Side-chain replacements in a nanobody against a CENP-V/GFA domain-containing protein

The target was a CENP-V/GFA domain-containing protein from Caulobacterales: MATHQGGCQCGQVRYTVEVELDNLITCNCSRCGKLGSILAFAPASAFTLQQGGEALTEYRFNTHKISHLFCQTCGIESFGRGVGPGGAEMAAINVRCLDDVDVFALKPHQFDGKSR

The starting binder was a nanobody (VHH): DVQLVESGGGLVQAGGSLRVSCAASGRTSRIKAMGWFRQAPGKEREFVAAIYASYPDTYYADSVKGRFTISRDSAKNTVYLQMNSLKPEDTAVYYCAANRYLFYLGTGDPKDVDYWGQGTQVTVSS

Predicted starting complex, target first:
């Protein structure tokens, strides 16, 4: 378990998150499939938005279970919000946007989000 | 590839306490969340409590908050549910549940759970 820093391309959105990078997914839902995000998940208690909340635009579709958040300036979706146990909020981390991650070394698994 | 085995159920008087446990075996390294559901006769299976494998966070249904405590041992393959101040309404089959991801384990829809145990009966007499 390590603490990571991440954010959008232009630097307006910045966050820290305590998250494991050992069970990464790529999702085949209509937005995630086009976006190409590699996702890890953490509880909201492990996620801290450092800055840029005002620069985020929310996009919701399909039952409103996941809030897709992207920077209004550079367009990067560096994280989103989802629902965990008991209705608790959780962070969906686009691992491509973490500062010290070697994107070519990531080994995600396919997740069939379309059938859920 | 993952097997969940509950134990510790039984008969207890109202106001009493009981501890149930769930041991996971097989390909447990991919389990990120574990928890408990329960099903009373004639009712749907409902969420009780959940704990993450790598985070201290715990979650409880409103009906059990303050009375039940979920925990895990240091091996992270066994979870426990300490049930205090038991009421007759807590009578149910208690099922261990596990997910490969942090999401879905408490959305109220049992079909979103990856792995189920066989269940253990808890009966609370008045």
């Amino acid at each position: 378990m390590a603490t990571h820093q991440g954010g959008c391309q232009c630097g307006q959105v910045r966050y820290t998150v305590e998250v494991e990078l050992d069970n990464l997914i790529t999702c085949n839902c209509s937005r995630c499939g086009k976006l190409g995000s590699i996702l890890a998940f953490a509880p909201a208690s492990a996620f801290t938005l450092q800055q840029g909340g005002e620069a985020l635009t929310e996009y919701r579709f399909n039952t409103h279970k996941i809030s897709h958040l992207f920077c209004q300036t550079c367009g990067i979706e560096s994280f989103g919000r989802g629902v965990g146990p008991g209705g608790a909020e959780m962070a969906a981390i686009n691992v491509r946007c973490l500062d010290d991650v070697d994107v070519f070394a990531l080994k995600p698994h396919q997740f069939d989000g379309k059938s859920r | 590839d993952v097997q969940l085995v509950e134990s510790g159920g039984g008969l207890v008087q109202a106001g009493g306490s009981l501890r149930v446990s769930c041991a996971a075996s097989g390909r447990t390294s991919r389990i990120k969340a574990m928890g408990w559901f329960r099903q009373a006769p004639g009712k749907e299976r409902e969420f009780v409590a959940a704990i993450y494998a790598s985070y201290p966070d715990t979650y409880y249904a409103d009906s059990v908050k303050g009375r039940f405590t979920i925990s895990r041992d240091s091996a992270k393959n066994t979870v426990y549910l300490q049930m205090n101040s038991l009421k007759p309404e807590d009578t149910a089959v208690y099922y261990c549940a596990a997910n490969r991801y942090l999401f879905y384990l408490g959305t109220g829809d049992p079909k979103d759970v990856d792995y189920w145990g066989q269940g253990t009966q808890v009966t609370v007499s008045s």

Numbering runs sequentially along each chain, not by an antibody scheme. All structures, and the binding outcomes drawn from them, were computed rather than measured.

The target site combined a hydrophobic surface (Ile25, Phe41, Ala42, Pro43, Met90, Phe111) with acidic Glu20 and Asp22, the stretch around Pro85, and Arg116. Initially, the binder's CDR1 formed salt bridges to the acidic pair through Lys32, CDR2 gathered around target Pro43, and CDR3 covered much of the hydrophobic surface. Each trial was compared with the best design so far, the parent sequence.

1. F103L/G106A left predicted affinity about the same. In CDR3, Leu103 kept target Phe41 but exchanged Met90 and Phe111 for Ile66, while Ala106 lacked the glycine's backbone hydrogen bond to target Gly86. A new salt bridge from binder Asp112 to target Arg116 may have compensated. The parent sequence was retained.

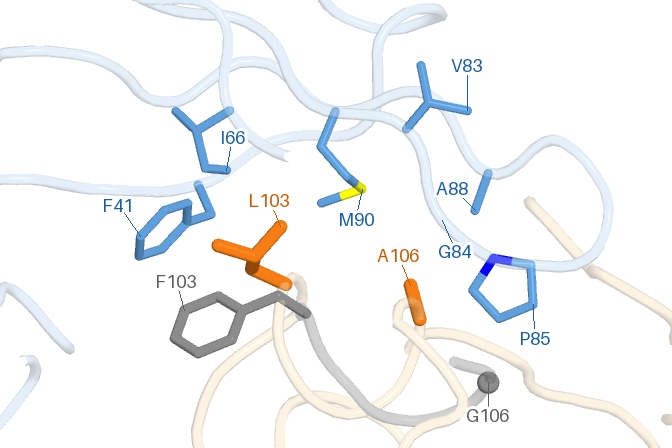
F103L/G106A is shown near target Phe41, Ile66 and Pro85, with old side chains gray, new ones orange and target residues blue. The close-ups each come from a single predicted structure, whose polar contacts are dashed; the text follows the consensus of the predictions, so the two can differ.

2. Y55F/Y101V was predicted to weaken binding greatly and was discarded. Binder Tyr55 had hydrogen-bonded to the backbone of target Glu18, and Tyr101 had rested against target Ile25 and Phe111. Losing the hydroxyl of one or the ring of the other could have been responsible, but the variant could not be placed reliably on the target.

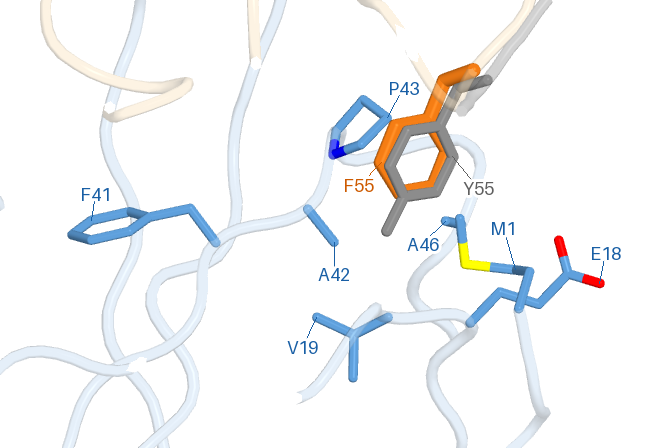
Y55F is shown with target Met1, Glu18 and Pro43.

3. With Y52W/G106A, predicted affinity was much higher, and this design became the parent sequence. In CDR2, Tyr52 had contacted target Pro43 and Pro85; the larger Trp52 lay across Phe41, Ala42 and Pro43, plausibly burying more hydrophobic surface. Ala106 only grazed the target, and binder Arg30, Lys65 and Asp112 gained polar contacts. Since G106A had brought no gain in trial 1, tryptophan seemed the likelier cause, although it was not tested alone.

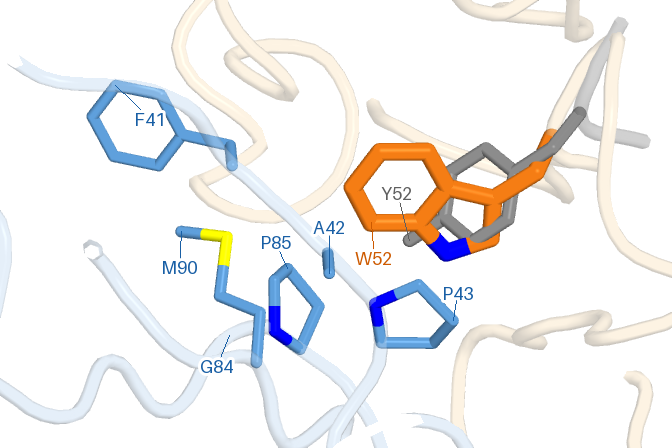
Y52W is shown with target Phe41, Ala42, Pro43 and Pro85.

4. L102I made little difference to the modelled interaction and was not kept. Leu102 in CDR3 had contacted target Ile25, Phe41 and Phe111, whereas the β-branched isoleucine merely brushed Phe41. The contacts did not explain why this loss was tolerated.

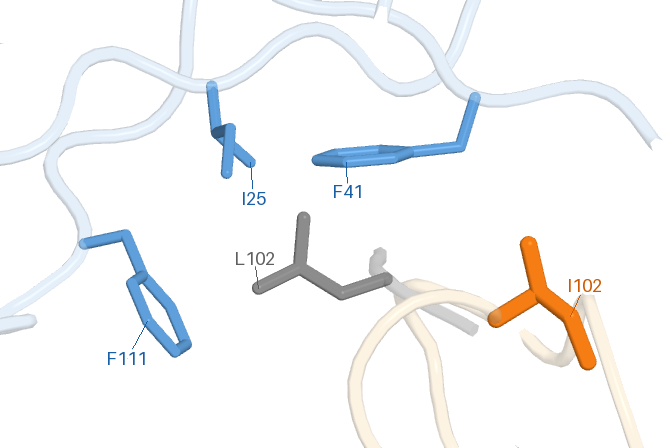
L102I is shown with target Ile25, Phe41 and Phe111.

5. W52Y/Y104G made the nanobody less likely to bind, by the model, and was rejected. Tyr52 kept target Pro43 but lost Phe41 and Ala42, while glycine in CDR3 removed the ring that had met target Phe111 and Arg116. Either reduction in aromatic surface could have contributed.

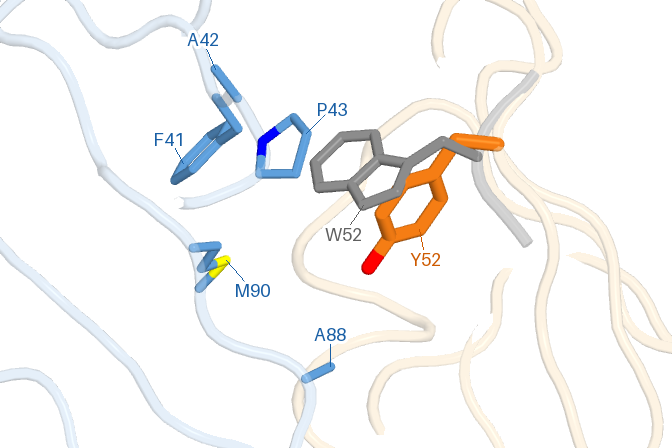
W52Y is shown with target Phe41, Ala42 and Pro43.

6. Y55H lowered predicted affinity and was dropped. His55 in CDR2 still touched target Met1, Glu18 and Pro43, but lost Ala42, Ala46 and the hydrogen bond to the Glu18 backbone. Histidine was probably too short to supply both tyrosine's packing and its hydrogen bond.

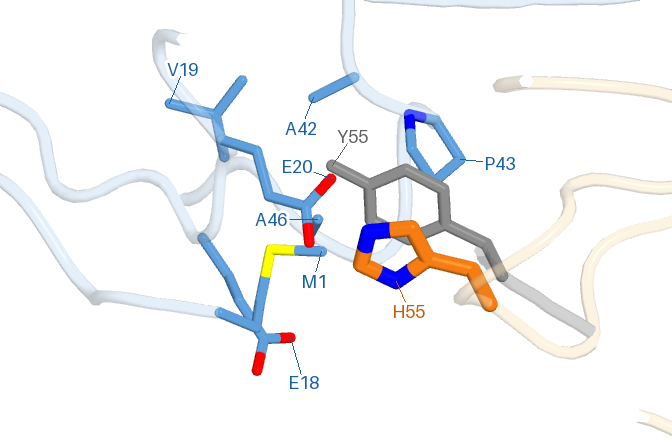
Y55H is shown with target Met1, Glu18, Pro43 and Ala46.

7. S54K/R100K was predicted to strengthen binding, and both replacements were carried forward. Ser54 in CDR2 had scarcely reached target Glu20, whereas the long, positive Lys54 lay against it and formed a salt bridge. In CDR3, a backbone hydrogen bond from position 100 to target Asn23 gave way to light contact. The new charge pair offered the simplest explanation, although neither replacement was isolated.

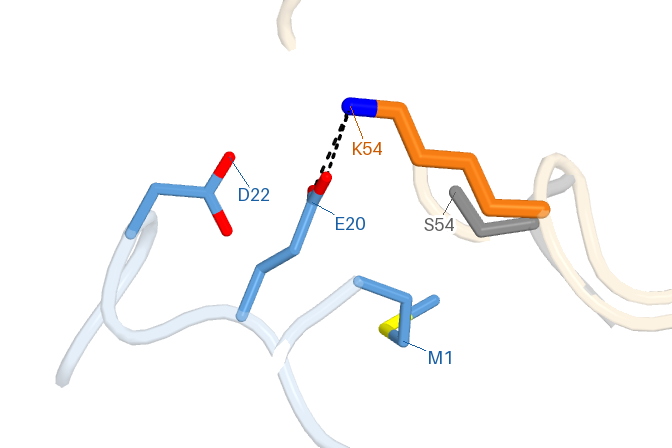
S54K is shown with target Met1, Glu20 and Asp22.

8. The modelled interaction got weaker with D57M/T58S, so the parent sequence stood. Met57 in CDR2 preserved contact with target Pro43 but lost the aspartate's hydrogen bond to Ser45, and binder Phe103 lost target Met90. Position 58 made no lasting contact in either form, which suggested that the cost arose at position 57.

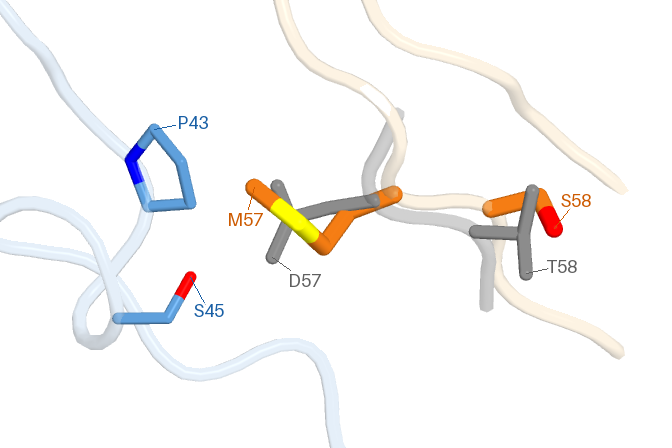
D57M/T58S is shown with target Pro43 and Ser45.

9. N99D gave higher predicted affinity and entered the parent sequence. Neither asparagine nor aspartate at this CDR3 position touched the target consistently. Elsewhere, binder Tyr55, Tyr59 and Phe103 gained target Glu18, Gly86 and Ile25, respectively, while binder Lys65 and Phe103 lost target Gly86 and Met90. The added charge may have altered the loop's conformation, but no direct contact explained the gain.

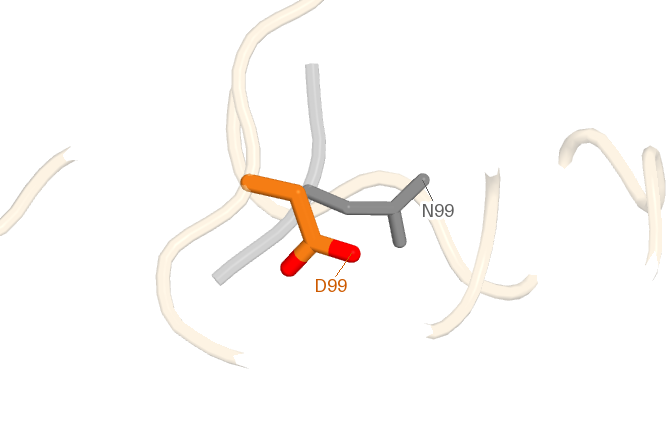
N99D is shown with no target residue close enough to draw.

10. After F103I/L105Y, predicted affinity was essentially unchanged, and neither replacement was kept. Ile103 met target Ile25 and Phe111 just as phenylalanine had. Also in CDR3, Tyr105 retained the leucine's contact with target Met90 and added Pro85, without evident benefit.

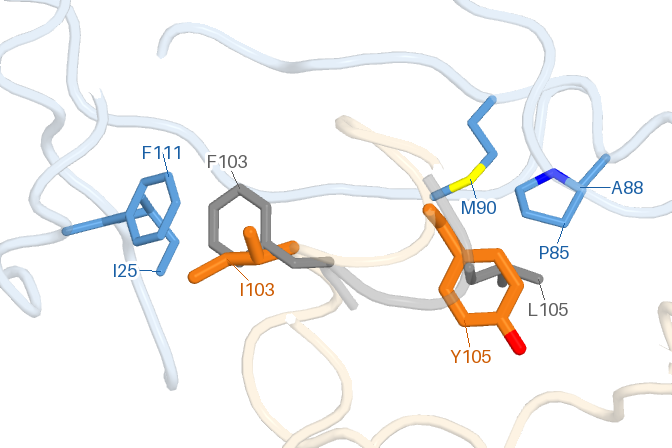
F103I/L105Y is shown with target Ile25, Pro85, Met90 and Phe111.

11. F103M was about as likely to bind as the parent sequence, by the model, and was not adopted. The flexible methionine held target Ile25 and Phe111 and also reached Phe41, suggesting that this patch did not require an aromatic partner.

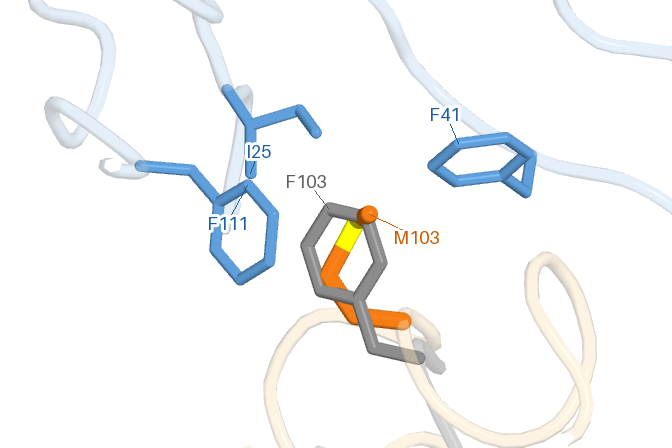
F103M is shown with target Ile25, Phe41 and Phe111.

12. F103L was predicted neither to strengthen nor to weaken binding appreciably, so Phe103 stayed. Leucine preserved the contacts with target Ile25 and Phe111, consistent with hydrophobic character mattering more here than exact shape.

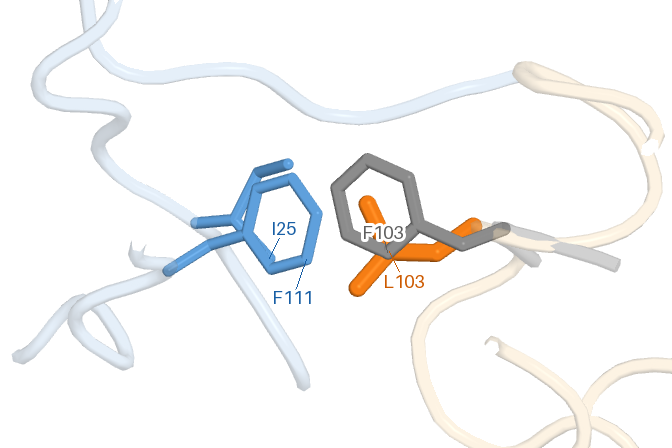
F103L is shown with target Ile25 and Phe111.

13. L105R/D112E weakened the modelled interaction and was set aside. Arg105 contacted target Phe111 instead of Met90, while binder Phe103 shifted from target Ile25 and Phe111 to Pro85 and Met90. Glu112 preserved the salt bridge to target Arg116. Placing a charge on the hydrophobic surface may have rearranged CDR3, although the longer acid could also have contributed.

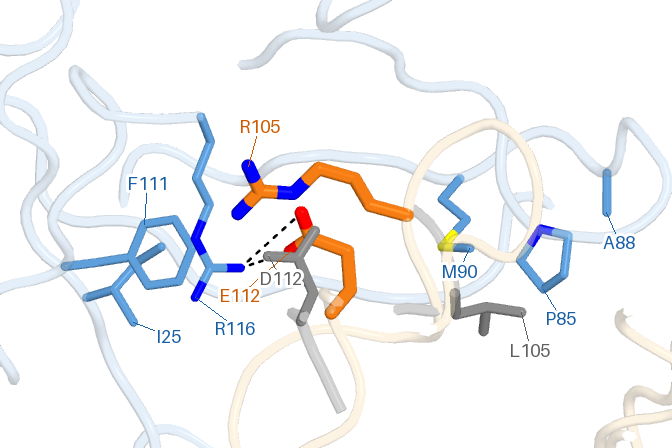
L105R/D112E is shown with target Met90, Phe111 and Arg116.

14. Predicted affinity was far lower with W52Y/D57S, which was discarded. Tyr52 retained target Pro43 and Met90 but again lost Phe41 and Ala42. Ser57 gave up target Pro43 and only skimmed Ser45, without the hydrogen bond. These neighbouring CDR2 losses may have compounded each other.

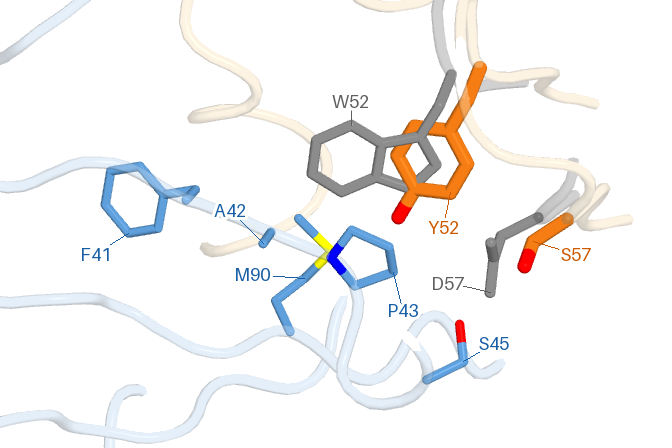
W52Y/D57S is shown with target Phe41, Ala42, Pro43 and Ser45.

15. D57A/L105I was predicted to weaken binding, leaving the parent sequence in place. Ala57 touched target Pro43 but lost the hydrogen bond to Ser45, and binder Tyr59 lost target Gly86. Because Ile105 still met target Met90, the missing hydrogen bond was the likelier cause, in keeping with trials 8 and 14.

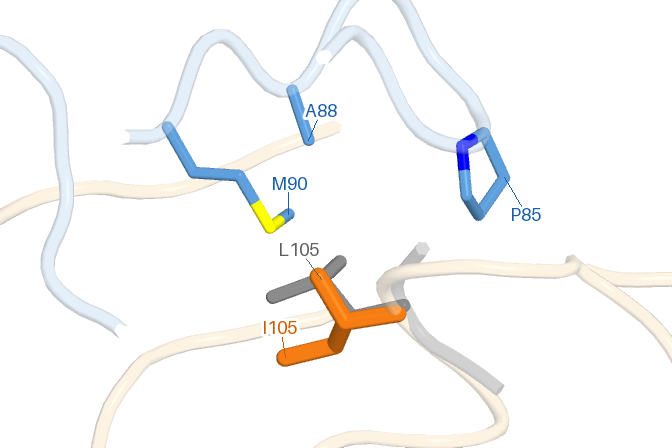
L105I is shown with target Pro85, Ala88 and Met90.

The best design came from trial 9 and carried Y52W/S54K/N99D/R100K/G106A. Its interface was confidently modelled, and its predicted affinity was much higher than that of the starting nanobody.

Its sequence was: DVQLVESGGGLVQAGGSLRVSCAASGRTSRIKAMGWFRQAPGKEREFVAAIWAKYPDTYYADSVKGRFTISRDSAKNTVYLQMNSLKPEDTAVYYCAADKYLFYLATGDPKDVDYWGQGTQVTVSS

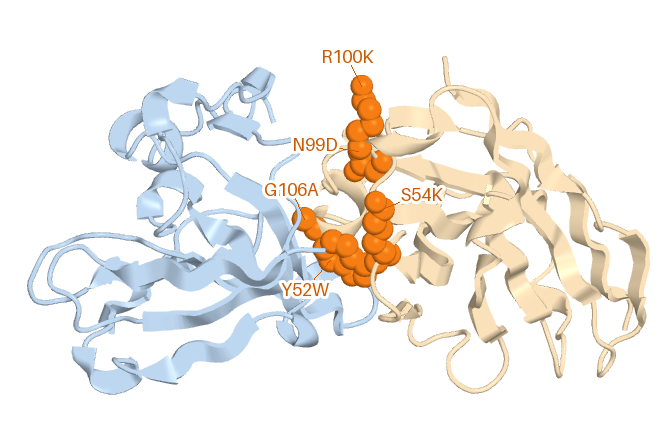
The final complex is shown with the target pale blue, the binder pale orange and side chains that differ from the start as orange spheres.

Overall, the predictions favored a binder whose CDR2 combined aromatic bulk with well-placed polar groups: Trp52 over target Phe41, Ala42 and Pro43, Tyr55 reaching the target Glu18 backbone, and Asp57 hydrogen-bonded to target Ser45. Complementary charges accompanied these, with binder Lys32 and Lys54 at the target's acidic patch and binder Asp112 beside target Arg116. In CDR3, the predictions favored Asp99, apparently indirectly, and accepted several hydrophobic side chains across positions 102, 103 and 105. They disfavored histidine at binder position 55, along with designs that shrank Trp52, replaced Asp57, removed the rings at 101 or 104, or put arginine at 105, although all but the histidine result rested on paired replacements.